User: A tyrosine on one strand of the Limnothrix DUF4288 domain-containing protein lies cradled by a nanobody's CDR3 loop. Here are the sequences.

Target: MGRYIIFKTETADAEGWDDRQLMPGGSLTDILAEYYDASQRPLPQPGYRLRDYVRVESAIDPQFPAASTHSRLSNWQVTRVEVYEPREMGSAFEAIAVCFCQWVPIAAPIEPLPMIHAN

Starting nanobody: QWQLVESGGGLVQAGGSLRLSCTASGFTFNFLFRGWYRQTAGNEREWVAAISGPGNTFYADSVKGRFTISRDNAKNTVYLQMNSLKPEDTAVYYCAANEPGVIVRMSNFGYWGQGTPVTVSS

A model of the two together, with the target as the first chain:
């Protein structure tokens, strides 16, 4: 069993609206990122920043033309974390961590991603 | 180092079925948002389906009701079951994923495989 981790804005209309993109099929507009973590690594803490992928056209690998080429620290920063442990309710998760984020713009450099190989 | 490997493509008659697989290997794997794209020569990439960490599924309108995305966490594998295939489903199919802690965007995956071609003949 592991932990479900959600990064979201306080509300759907929070500052930074233009920087968010909906997923097809009805993604929530206040969800920035989510993942399942089966590790025992520490949960995100206030101050943590989500990363954002960037495509740099001159760096696109023809073998992976759809892939992003770079990343950067995003403008979204965790301000608080709420942890819910619903194990007595038959939950599929050991815990759910909700990481609330605010739009805190920064000037962050882009960094190359490691290439995916068939090695 | 992360690798995504697609398999299961091939030649199939219209109305037939195929099951694509995408296996993640390399680094310690946490369940991440994963999706399937497809692309034909000279066209932009088309998002097909996605599955989130908790198992929520999403589909493009063009495949809804015909395609099913699923996951086997023990094998670090995501599947795309493609039923009632049509010639317009002919494409190279790619799986894609994000690292943990990266903003979810429809057009912006960091990692994906080399692709598996699917040809649907009439």
């Amino acid at each position: 069993m592991g932990r479900y981790i959600i990064f979201k804005t306080e509300t759907a209309d929070a500052e930074g609206w233009d920087d968010r993109q909906l997923m097809p099929g009805g993604s929530l507009t206040d969800i920035l990122a989510e993942y399942y973590d089966a590790s025992q690594r520490p949960l995100p803490q206030p101050g943590y920043r989500l990363r954002d992928y960037v495509r740099v056209e001159s760096a696109i690998d023809p073998q992976f033309p759809a892939a992003s080429t770079h990343s950067r620290l995003s403008n979204w920063q965790v301000t608080r974390v709420e942890v819910y442990e619903p194990r007595e309710m038959g939950s599929a998760f050991e815990a759910i961590a909700v990481c609330f984020c605010q739009w805190v713009p920064i000037a962050a450099p882009i960094e190359p991603l490691p290439m995916i190989h068939a090695n | 180092q992360w690798q995504l490997v697609e398999s299961g493509g091939g030649l199939v008659q219209a109305g037939g079925s195929l099951r694509l697989s995408c296996t993640a290997s390399g680094f310690t794997f946490n369940f991440l948002f994963r999706g399937w794209y497809r692309q034909t020569a000279g066209n932009e990439r088309e998002w097909v389906a996605a599955i989130s960490g908790p198992g929520n599924t999403f589909y493009a309108d063009s495949v809804k009701g015909r395609f099913t995305i699923s996951r086997d966490n023990a094998k670090n594998t995501v599947y795309l079951q493609m039923n009632s295939l049509k010639p317009e489903d002919t494409a190279v199919y790619y799986c894609a994923a994000n690292e943990p802690g990266v903003i979810v965007r429809m057009s912006n995956f960091g990692y994906w495989g080399q692709g598996t071609p699917v040809t649907v003949s009439s």

How should I read the comparisons?

Reply: All structures and binding effects here are computed, and none is measured. Each trial is compared with the parent, the best design so far. Numbering is sequential along each chain, with no antibody scheme, and residues are the binder's unless marked as the target's.

User: What does F31L/S107M do?

Reply: It is predicted to be tolerated, with no real change, so the parent stays. In CDR1, F31 packs against target Y36 and hydrogen-bonds to its backbone, while L31 does neither. In CDR3, M107 finds no lasting partner, and neighbouring M106 loses target M23. The contacts don't explain why these losses cost so little.

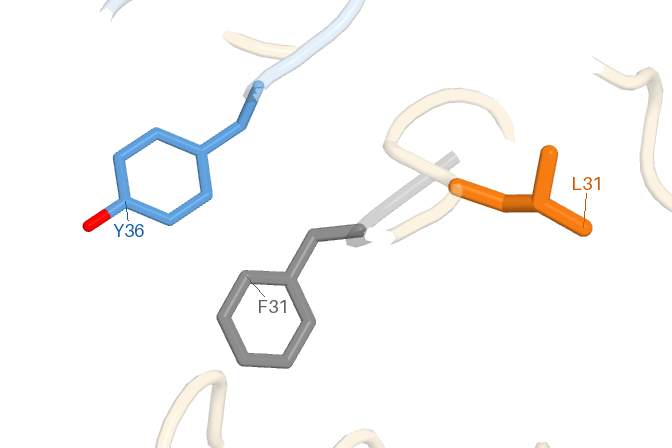
F31L beside target Y36, with the old side chain gray, the new one orange and the target blue. Dashes in these pictures mark polar contacts in a single prediction; the text follows the consensus of the predictions, so the two can differ.

User: And N30V/P100W?

Reply: The predicted effect is strongly negative, and the variant cannot be placed reliably on the target. N30 only grazes target Y36, whereas CDR3's P100 rests on target Y35. Tryptophan may be too bulky there, or the loop may need proline's rigidity.

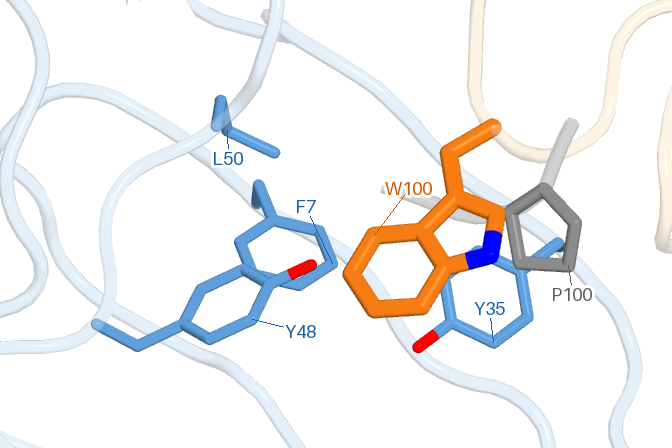
P100W among target F7, Y35, Y48 and L50.

User: What about P100I/R105N?

Reply: This is expected to be a far weaker binder, with no dependable binding geometry. Besides the proline, it gives up CDR3's R105, which forms salt bridges with target D19 and D52. Short, neutral asparagine cannot supply that charge pairing, though either swap could be responsible.

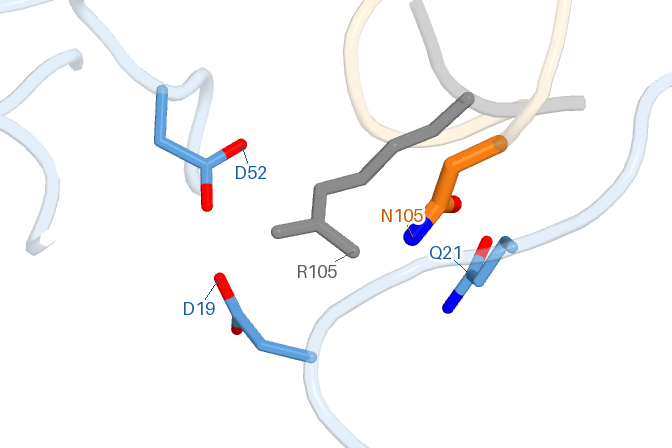
R105N near target D19, Q21 and D52.

User: How does G53Y/R105Y fare?

Reply: The pair is predicted to be damaging, and its placement is uncertain. Tyrosine at 105 removes the positive charge facing the target's aspartates. G53 in CDR2 has no stable contact in this parent, but a large ring there might crowd the interface.

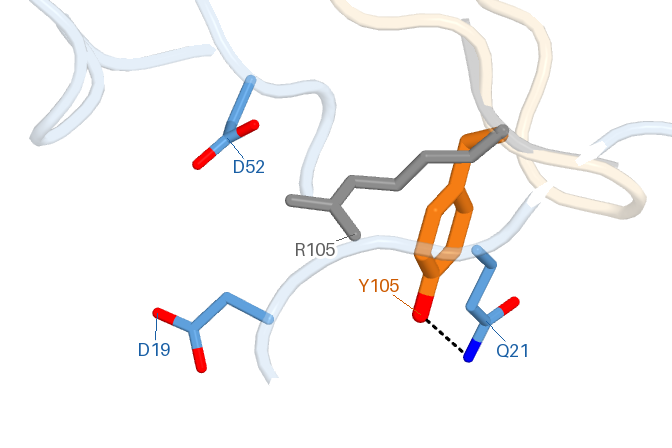
R105Y with target D19, Q21 and D52.

User: What happens with V104I/F109L?

Reply: The predicted effect is positive, and this becomes the parent. Like valine, I104 bonds to the backbone of target L32 and packs against target A33. L109 keeps one of two hydrogen bonds to target S68, and N108 stops packing on target Y53. Isoleucine may fill its hydrophobic site better, but the contacts show no clear reason for the gain.

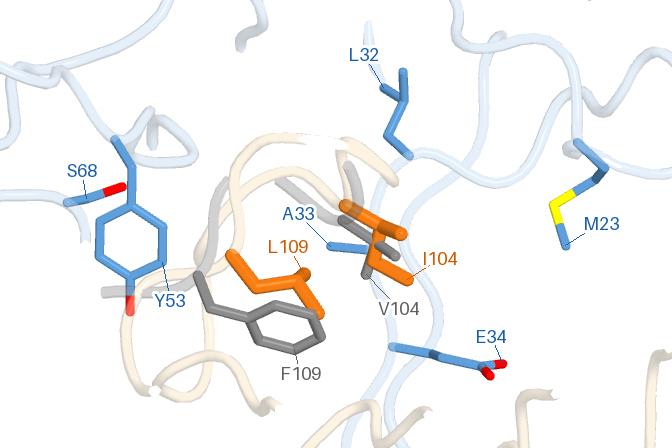
V104I/F109L with target L32, A33, Y53 and S68.

User: And F58Y/Y111F?

Reply: The predicted effect is neutral, so neither swap is kept. In CDR2, Y58 lies against target M23 just as phenylalanine does. At the end of CDR3, F111 picks up target I116. A hydroxyl seems to matter little at either position.

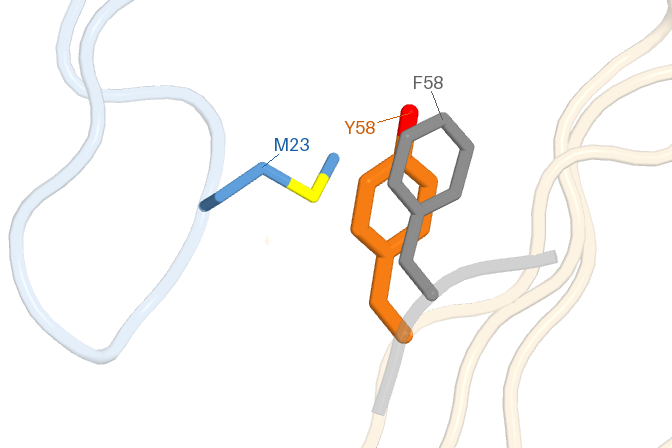
F58Y next to target M23.

User: What about S52I/P54F, both in CDR2?

Reply: This variant is expected to be a stronger binder and is carried forward. Where serine merely brushes target E34, I52 packs against target L22 and I31. F54 keeps target Y4 and adds target I96. Elsewhere, framework R71 gains a salt bridge to target E34, N30 meets target Y36, and L109 regains its backbone pairing with target S68. Covering more hydrophobic surface plausibly helps, although this trial cannot divide the credit.

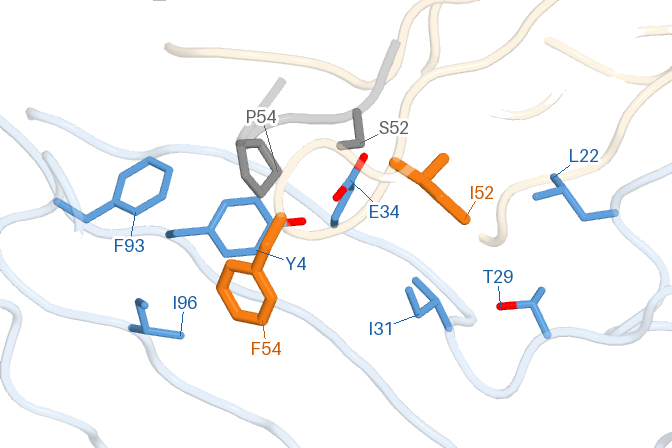
S52I/P54F among target Y4, L22, I31, E34 and I96.

User: How about G53P/L109Y?

Reply: Its predicted effect is negative. The backbone of G53 now hydrogen-bonds to target E34. Proline, which has no amide hydrogen, trades that bond for packing on target Y4, E34 and Y35. Meanwhile I52, F54 and N30 lose target I31, I96 and Y36, respectively. Y109 keeps both bonds to target S68, so a distorted CDR2 is the likelier cause.

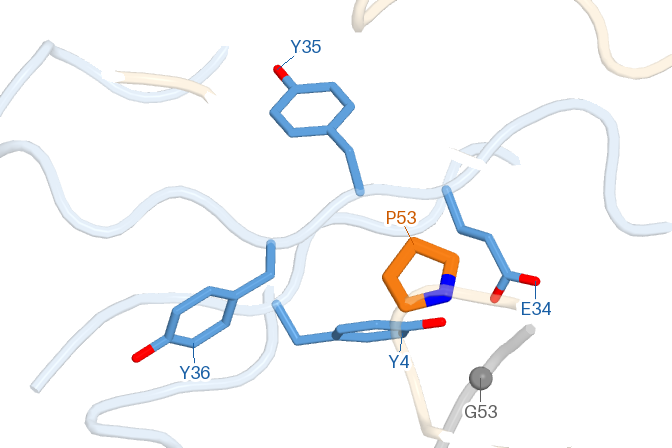
G53P beside target Y4, E34, Y35 and Y36.

User: What does G101S/V102Y do?

Reply: It is predicted to be severely damaging, leaving no trustworthy model of the complex. In the parent, G101 pairs backbone to backbone with target R51, and V102 lies along target R51, D52 and Y53. CDR3 may run too close to this strand to fit larger side chains.

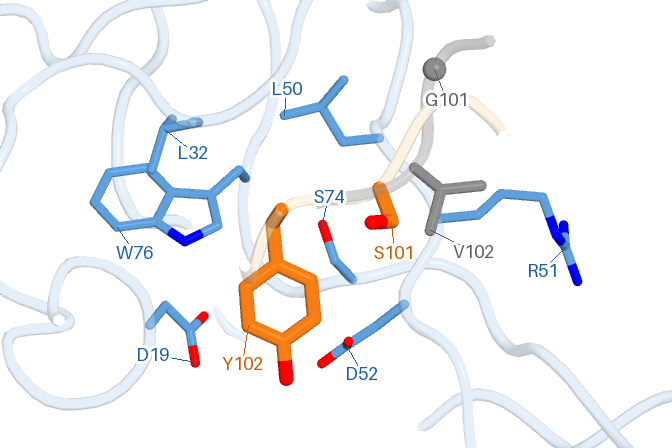
G101S/V102Y near target L50, R51, D52 and W76.

User: And G53N/Y111F?

Reply: A weaker binder is expected. N53 keeps the backbone bond to target E34 and packs against it, but R71 loses its salt bridge to that glutamate and I52 loses target I31. Position 111 only skims the target either way. Since Y111F is tolerated alongside F58Y, suspicion falls on the side chain added at 53.

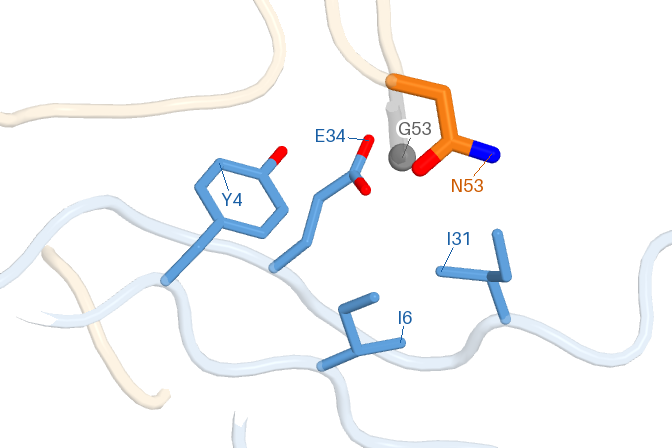
G53N with target Y4, I6, I31 and E34.

User: What about N108R/L109I?

Reply: The predicted effect is negative and large, with no reliable bound arrangement. N108 links two parts of the target, hydrogen-bonding to the backbone of target Y53 and to target S68. Arginine is probably too long for that job, and branched isoleucine could disturb the adjoining backbone bonds to target S68.

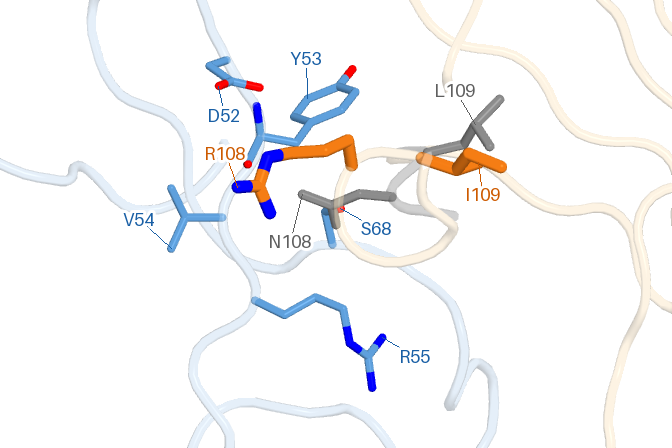
N108R/L109I beside target Y53, R55 and S68.

User: How does T28P/F54P fare?

Reply: It is predicted to be advantageous and becomes the parent. Proline, back at 54, packs on target Y4 and I6, giving up target I96. In CDR1, P28 just reaches target R41, where threonine has no lasting contact. Y111 gains target I116, while I103 loses target S74 and L109 drops one bond to target S68. The prolines may stiffen their loops usefully, but neither is tested alone.

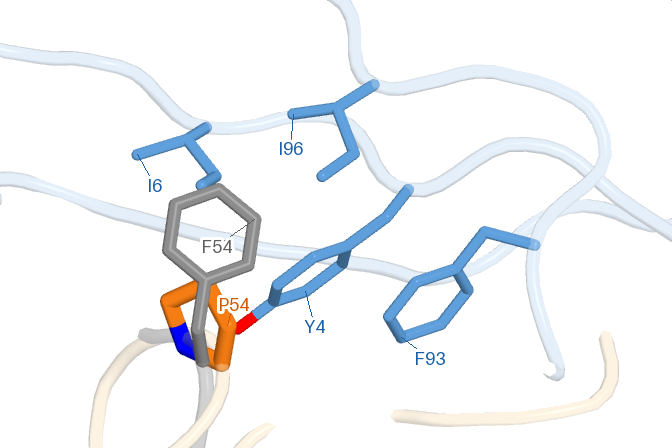
F54P among target Y4, I6, F93 and I96.

User: And P100M/I104H?

Reply: This is expected to be a much weaker binder, and its position on the target is unresolved. I104 sits among target L22, L32 and A33, a nonpolar patch that probably suits histidine poorly. P100 is also replaced, as in two earlier steep declines, though always with a second swap.

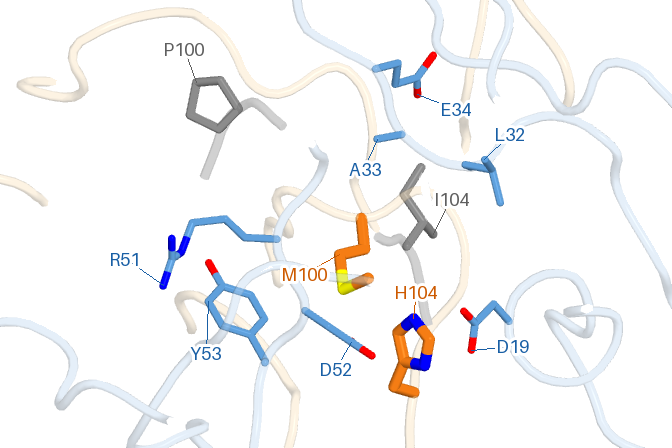
P100M/I104H near target L32, A33, E34 and R51.

User: What happens with F31G/I52S?

Reply: These swaps are predicted to be damaging. F31 now spreads across target E34, Y35 and Y36, whereas glycine offers only a backbone bond to the last of these. S52 exchanges packing on target I31 for a hydrogen bond to target E34, which loses its salt bridge with R71. Packing also lapses between I104 and target L32, and between R105 and target D19. The new polar bonds apparently don't repay these losses.

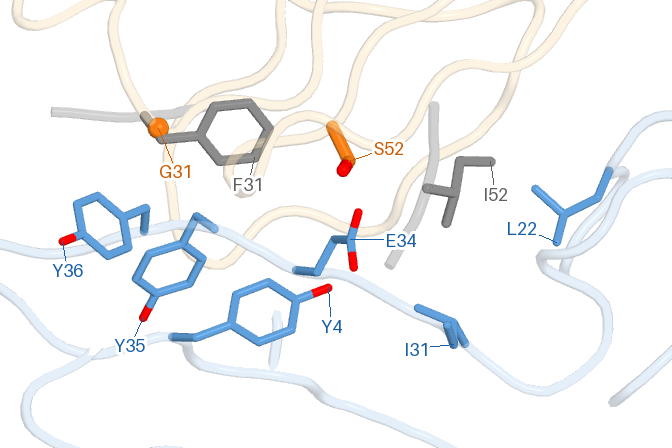
F31G/I52S with target I31, E34, Y35 and Y36.

User: How about N30V/M106F?

Reply: Here the predicted effect is negative, despite some added contacts. F106 keeps methionine's partners, target L22 and M23, and adds a backbone bond to the leucine. However, V30 loses target Y36, F58 shifts from target M23 to target L22, and R71's salt bridge breaks. The rigid ring may rearrange this patch, or the loss at 30 may matter more.

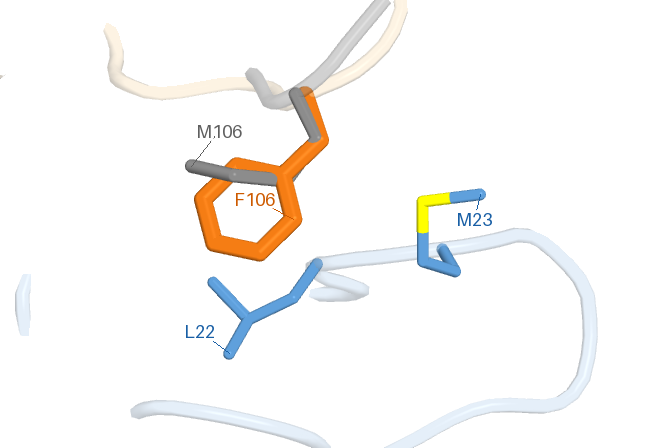
M106F against target L22 and M23.

User: What does L109Q/G110S do?

Reply: It is predicted to be highly damaging. Q109 still hydrogen-bonds to target S68, but no longer backbone to backbone. S110 presses on target Y53, which glycine hardly touches, while N108 loses target R55 and P54 loses target Y4. Losing leucine's nonpolar bulk or glycine's flexibility may reshape the end of CDR3.

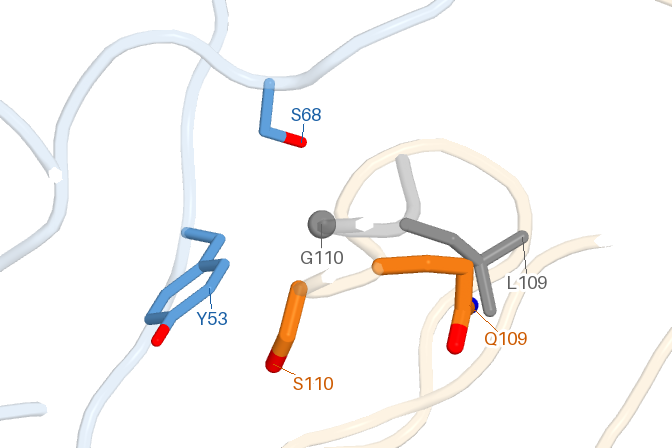
L109Q/G110S beside target Y53 and S68.

User: And I51D/F58M?

Reply: The variant is expected to be a weaker binder. I51 scarcely meets the target and D51 has no stable contact, yet neighbouring I52 loses target I31 and G53 loses its bond to target E34. This suggests that the charge unsettles CDR2. M58 also fails to replace the ring's contact with target M23.

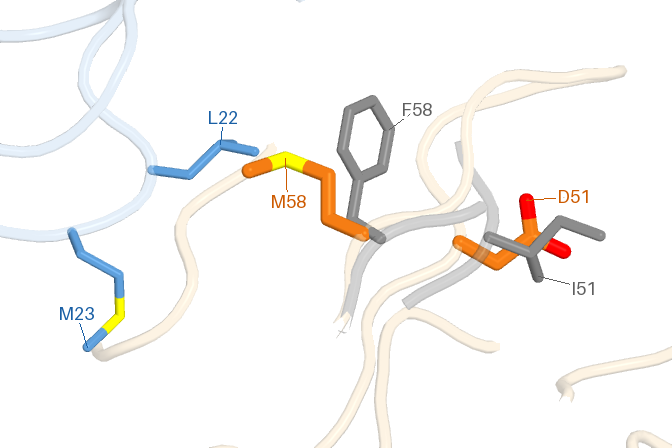
I51D/F58M with target L22 and M23.

User: Which design comes out on top?

Reply: The one carrying T28P/S52I/V104I/F109L, with proline at 54 as in the start. It is expected to be a far stronger binder than the starting nanobody, although confidence in its modelled interface is only moderate.

Final sequence: QWQLVESGGGLVQAGGSLRLSCTASGFPFNFLFRGWYRQTAGNEREWVAAIIGPGNTFYADSVKGRFTISRDNAKNTVYLQMNSLKPEDTAVYYCAANEPGVIIRMSNLGYWGQGTPVTVSS

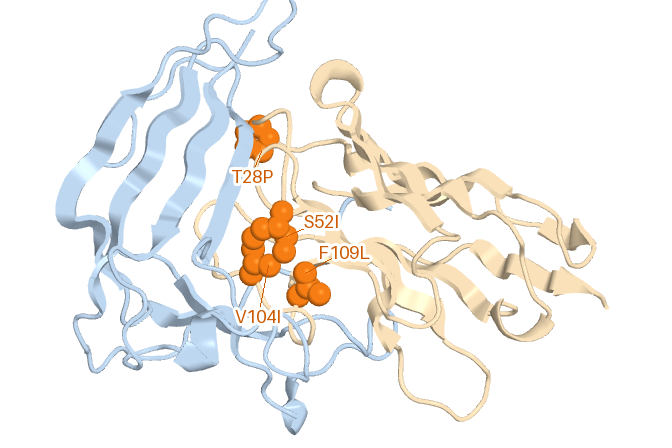
The final complex, with the target pale blue, the binder pale orange and side chains that differ from the start as orange spheres.

User: So what does this target want from a binder?

Reply: The predictions favor a CDR3 that fits closely against the target's strands. That means P100 on target Y35, compact G101 and V102 along target R51 to Y53, I103 against target L50 and W76, and an aliphatic residue at 104 by target L32 and A33. They also favor positive R105 facing target D19 and D52, the short amide of N108 bridging target Y53 and S68, and leucine and glycine just after it.

Around that core, they favor hydrophobic I52 on target I31, P54 on target Y4 and I6, and M106 plus an aromatic at 58 on target M23. G53 leaves room for R71 to pair with target E34.

Because the swaps come in pairs, individual preferences remain inferences. Still, the predictions argue against replacing P100 or the glycines at 53, 101 and 110, enlarging 102 or 108, neutralizing 105, or putting polar side chains at 51, 104 or 109.